# Varying a minibinder against a Streptococcus cytoplasmic protein

Our target is a cytoplasmic protein from Streptococcus.

Here is its sequence: MADLQKLPVQAKEVFGEQVYVTPTVDERVPTGRMIFEPYRVFKVSGEKQQDVSVRVVGLANSEIPKRLSRVEFTGLEMSVSSIQSRGKTKREVTFIAKSMKVVK

And here is our starting minibinder: SGYMLHAQLENMAIEAFQSRRAKREMIKVLLRLRGEVRLSSEGVRRVDDFIRNIFSMGDYEFLKSLMQLLNYLETVLDEQAAAARNN

This is the structural model for those sequences.
């Protein structure tokens, strides 16, 4: 498996009808764009799946939820990432979204 | 060989993601692998469970389950290859 392919997926198919993010309550949110990744990683939960990491590109610090929030994603995609560990390839499904917004 | 069949399954993943025809072909490869590779009862159950559910899983569940199965099968193959080299 050489290339990651991004496969569109509906957030409701992954998480269910209502989708929530929790901030990393016990850790400071990184500041300063170039010291850290140009994306944010959120723990996302719903009725079908819990504690799933989703990368969101292009969020400003002011757009980061401060507390448990219901959200909607735009452009959610999944792909397969391969990691070498002890000479073995380990495959896992990863998520990226073009945007995230707090609803209600 | 088992590695050859494992590689074939991996190469089929994207096509099988959205195609019932490709899922049927994937079942054939899985059954050949099941017959050619010595699998524990757990290994047989994992292969059979995936086959049983292959048409009823949603897109995320399919891809996640397939990746988990491929990782498991690779571990089994690697362990067998290592055991053969050390014996």
């Amino acid at each position: 498996m050489a290339d990651l392919q991004k496969l569109p997926v509906q957030a409701k198919e992954v998480f269910g009808e209502q989708v929530y993010v929790t901030p990393t309550v016990d850790e400071r949110v990184p500041t300063g764009r170039m010291i850290f990744e140009p994306y944010r990683v959120f723990k996302v939960s719903g009725e079908k799946q819990q504690d799933v990491s989703v990368r969101v590109v292009g969020l400003a610090n002011s757009e980061i939820p401060k507390r448990l929030s219901r959200v909607e994603f735009t452009g959610l995609e999944m792909s397969v990432s391969s990691i070498q560990s002890r000479g073995k390839t380990k495959r896992e499904v990863t998520f990226i979204a073009k945007s995230m917004k707090v609803v209600k | 060989s088992g590695y050859m069949l494992h590689a074939q399954l991996e190469n089929m993943a994207i096509e099988a993601f959205q195609s019932r025809r490709a899922k049927r072909e994937m079942i054939k490869v899985l059954l050949r692998l099941r017959g050619e590779v010595r699998l524990s009862s757990e290994g047989v159950r994992r292969v059979d469970d995936f086959i049983r559910n292959i048409f009823s899983m949603g897109d995320y569940e399919f891809l996640k389950s397939l990746m988990q199965l491929l990782n498991y099968l690779e571990t089994v193959l690697d362990e067998q290859a290592a055991a053969a080299r050390n014996n």

Every structure and outcome you will meet is a computer prediction, with nothing measured in a lab.

## N71D/E74Q

We begin with N71D/E74Q, on the binder's fourth helix. N71 rests against the target's K90 and R91 and hydrogen bonds to R91, including its backbone, while E74 forms a salt bridge with that arginine.

Against the starting design, our baseline, the prediction is far worse. No reliable pose emerges. Disrupting the grip on R91 is a plausible cause, though we cannot separate the two changes.

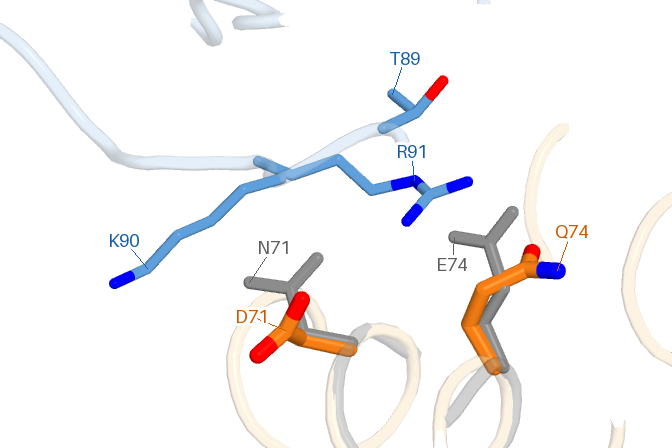
N71D/E74Q laid onto the earlier pose near target T89, K90 and R91, with old side chains gray, new ones orange and target residues blue. The close-ups each come from a single predicted structure, whose polar contacts are dashed; the text goes by what most predictions agree on, which may be fewer bonds.

## D59W

Binder D59 makes a backbone hydrogen bond to target E13. D59W greatly weakens predicted binding, leaving the binder's placement uncertain. Perhaps tryptophan is too bulky here.

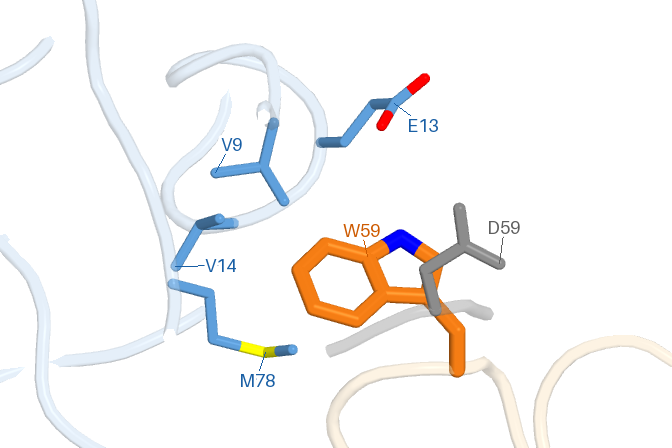
D59W beside target V9, E13, V14 and M78.

## L63R/L70Y

Now take L63R/L70Y. Binder L63 sits against target M78, V80 and V93, and L70 leans on R91.

The pair is likely a major setback, with no dependable complex. I suspect the cost of burying a charge among hydrophobic residues, but this trial does not isolate L63R.

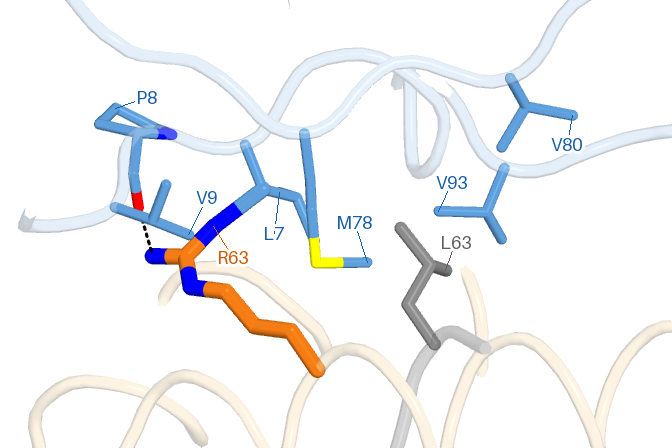
L63R among target L7, M78, V80 and V93.

## Y60I

Y60I replaces a binder tyrosine that touches target V14, Q49, M78, V93 and F95 and makes a backbone hydrogen bond to E13.

With this change, predicted affinity falls sharply, and the pose becomes unreliable. Isoleucine is hydrophobic, but probably cannot span the surface that the ring covers.

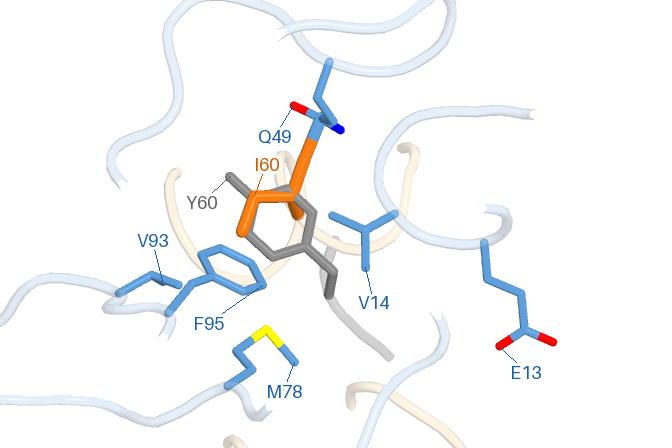
Y60I among target V14, Q49, M78, V93 and F95.

## K64M

Binder K64 only grazes target Q49 and V93. Set against the baseline, K64M is computed to be much worse, with no trustworthy pose. Those faint contacts do not explain the loss.

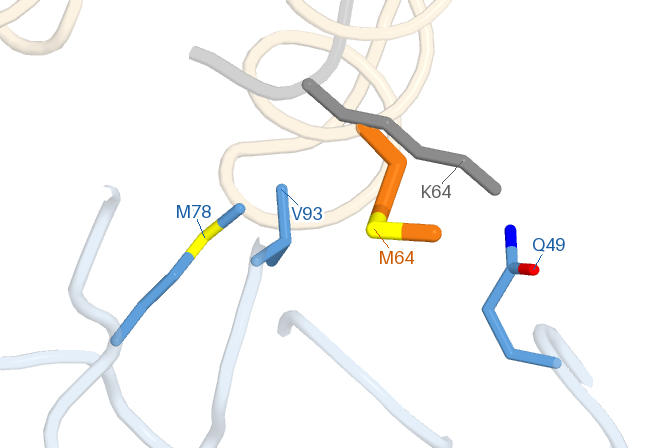
K64M near target Q49, M78 and V93.

## T75D

Binder T75 just brushes target K88. T75D strengthens predicted binding and becomes our baseline.

The aspartate forms salt bridges with target K88 and K90, so complementary charge is the likely reason. The gain comes even though binder D59 now sits close to the similarly negative target E13.

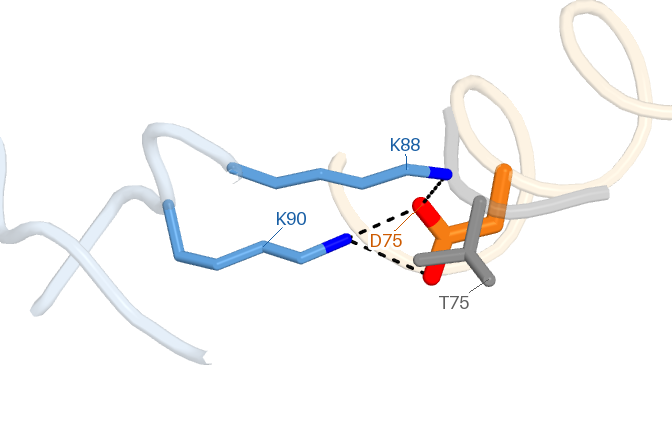
T75D beside target K88 and K90.

## D59Y

D59Y replaces that aspartate, which lies against target E13 and still has its backbone hydrogen bond. The change is likely a setback, so we keep D59.

The tyrosine touches target V9 and E13, but the hydrogen bond goes, as does binder L70's contact with target R91. As with tryptophan, a large ring may unsettle the helix, outweighing any relief from charge repulsion.

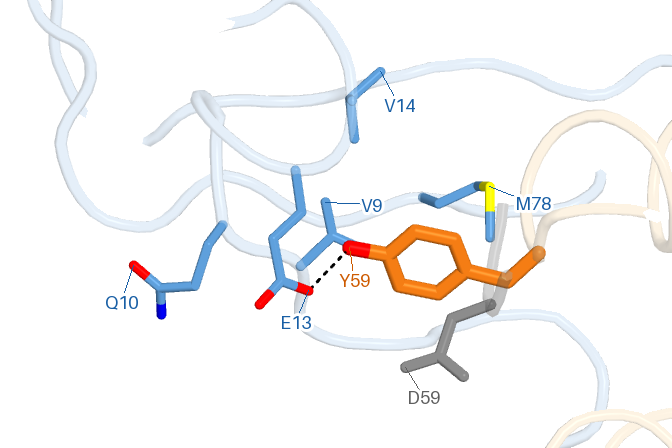
D59Y near target V9, Q10, E13 and V14.

## H6V/I14M

Let's cross to the binder's first helix for H6V/I14M. H6 hardly reaches target R91, and I14 rests on target Q5 and L7.

With this pair, predicted affinity rises, and we carry both forward. V6 stays peripheral, while M14 keeps the old contacts and adds target L4. Flexible methionine may follow this loop better, although neither change can claim the credit alone.

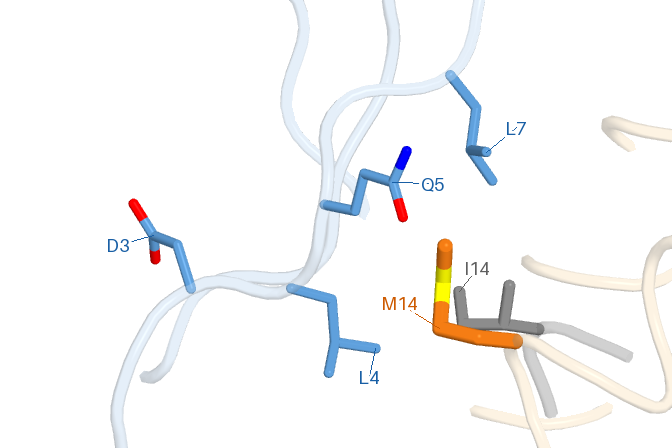
I14M beside target D3, L4, Q5 and L7.

## L70Y

Here is L70Y by itself, replacing the binder leucine that lies along target R91. The prediction comes out worse than the baseline, so leucine stays.

Tyrosine still touches R91, but binder N71 loses a hydrogen bond to that arginine and E74 loses its salt bridge. The ring probably nudges R91 away from its polar partners.

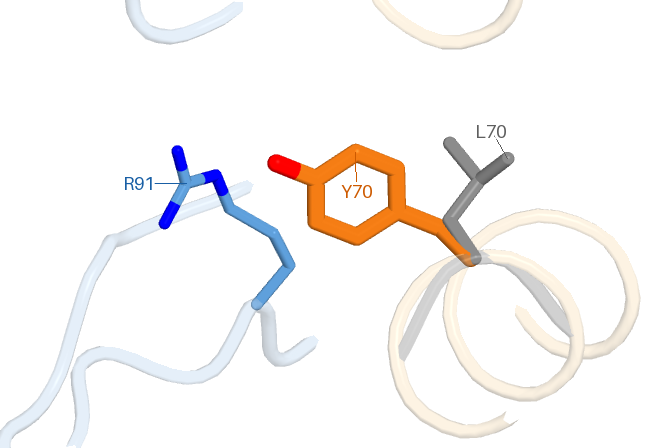
L70Y beside target R91.

## Y60V/N71T

Y60V/N71T alters two well-connected binder residues. Y60 covers its hydrophobic patch and now hydrogen bonds to target Q49, while N71 touches target K90 and hydrogen bonds to R91.

The pair severely weakens predicted binding, and no convincing pose remains. Both replacements may be too short. We cannot divide the blame, but the result echoes Y60I.

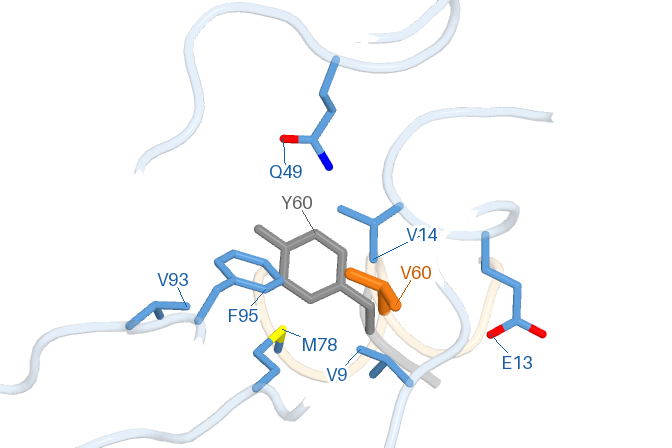
Y60V among target V14, Q49, M78, V93 and F95.

## K64R

In the current baseline, binder K64 hydrogen bonds to target Q49. K64R is likely a wash, and we keep lysine. Arginine only skims target Q49 and V93, which suggests that the hydrogen bond contributes little.

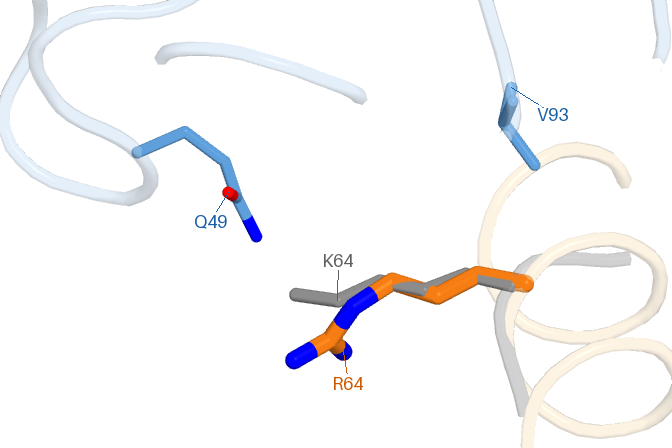
K64R near target Q49 and V93.

## F17A

F17A removes a binder ring that sits against target L7 and M78. With this change, predicted affinity rises, giving us a new baseline.

Alanine scarcely reaches L7, but look at its neighbor. Binder M14 gains target K6, S79 and V80 while giving up L4, and binder L63 loses target V93. My reading is that removing the ring lets the first helix settle into a better fit.

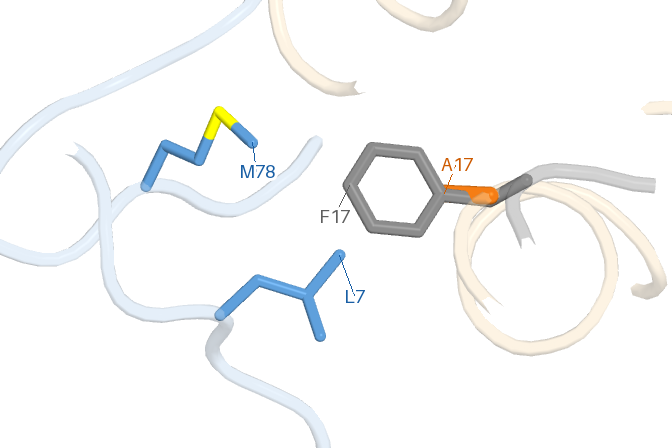
F17A beside target L7 and M78.

## M67Y

Binder M67 nestles against target V80, R91 and E92. Compared with the baseline, M67Y is predicted to be worse, so methionine stays.

Tyrosine keeps those contacts and adds V93, yet binder M14 loses target K6 and binder L63 loses target V80. The rigid ring may prop the surfaces apart.

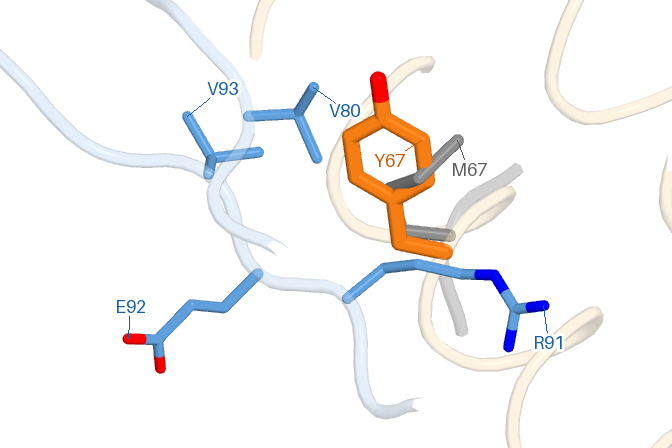
M67Y among target V80, R91, E92 and V93.

## K64Y

We return to binder K64 and its hydrogen bond to target Q49. K64Y leaves predicted binding about unchanged, and the baseline stands.

Tyrosine merely brushes target V93, and binder L63 loses target V80. Neither the charge nor the hydrogen bond seems essential in this baseline, so the earlier methionine result remains unexplained.

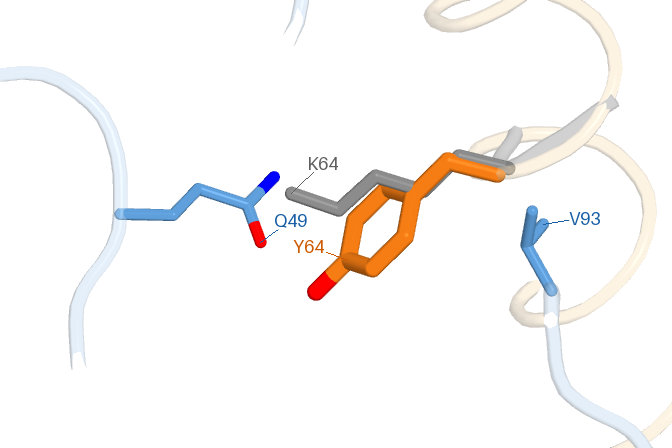
K64Y near target Q49 and V93.

## E15D

E15D shortens a binder glutamate that has only a glancing contact with target Q5. It likely makes no real difference, and we keep E15. Aspartate gains a hydrogen bond to Q5, but competition from water may cancel the benefit.

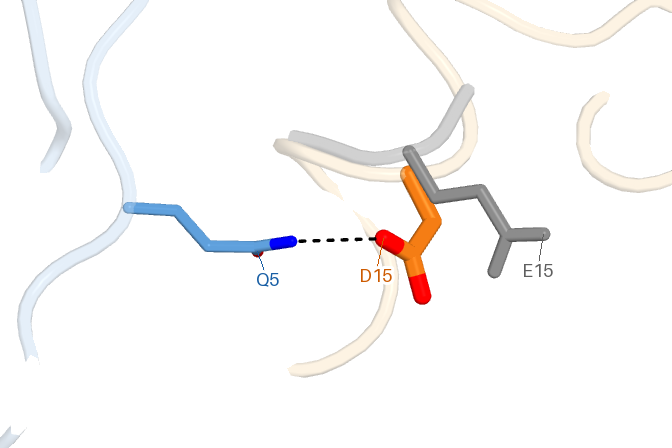
E15D beside target Q5.

## M14F/D59S

Consider M14F/D59S. Binder M14 touches target Q5, K6, L7, S79 and V80, while D59 now only grazes target M78.

With this pair, predicted affinity stays about where it was, and we adopt neither change. Phenylalanine reaches the same residues as methionine, and serine makes a backbone hydrogen bond to target E13. Binder D75 regains a salt bridge to target K90, while binder M67 loses target E92. These small shifts may offset one another.

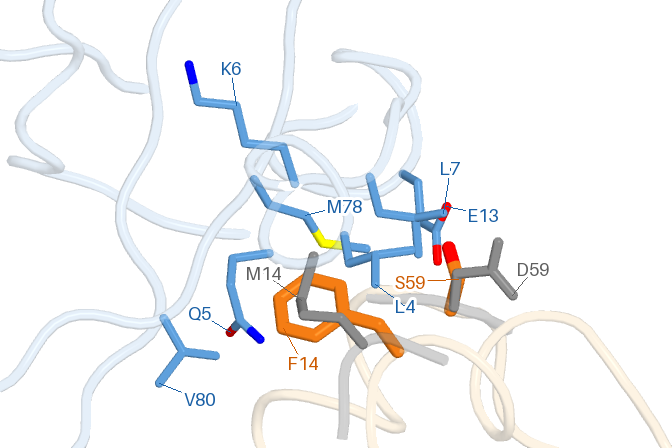
M14F/D59S near target Q5, K6, L7, E13, M78 and V80.

## What this target wants

The best design carries H6V/I14M/F17A/T75D and is predicted to be far better than the start.

Here is its sequence: SGYMLVAQLENMAMEAAQSRRAKREMIKVLLRLRGEVRLSSEGVRRVDDFIRNIFSMGDYEFLKSLMQLLNYLEDVLDEQAAAARNN

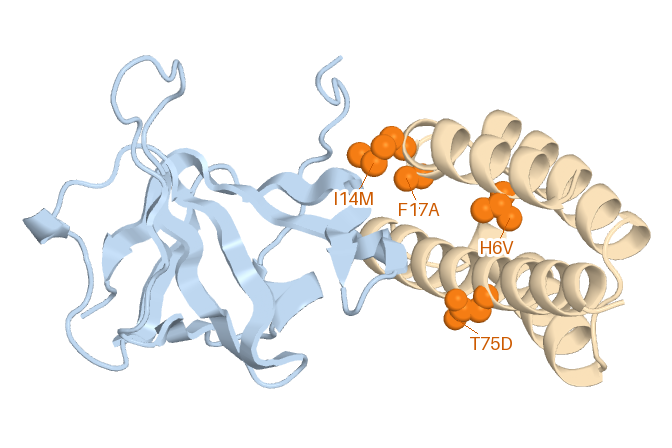
The whole final complex, with the target pale blue, the binder pale orange and side chains that differ from the start as orange spheres.

The predictions favor a binder whose fourth helix carries most of the interface. Its Y60 spreads a ring over target V14, M78, V93 and F95, and its L63 and M67 supply nonaromatic hydrophobic side chains around target V80. Target R91 is held by the binder's acidic E10 and E74, hydrogen-bonding N71 and compact L70. An acid at binder position 75 suits the nearby target lysines, and binder D78 joins it in pairing with K88.

On the first helix, the predictions favor a sizeable hydrophobic residue at 14 and a small one at 17. Position 15 accepts either acid. Back on the fourth helix, position 64 tolerates lysine, arginine or tyrosine, although methionine fares badly in the starting design.

They disfavor large rings at binder positions 59, 67 and 70, a short branched residue at 60 and, on the evidence of paired changes only, a charge at 63 or disturbing N71 and E74. Judge each change across the whole interface, because a side chain that gains a contact can cost its neighbors theirs.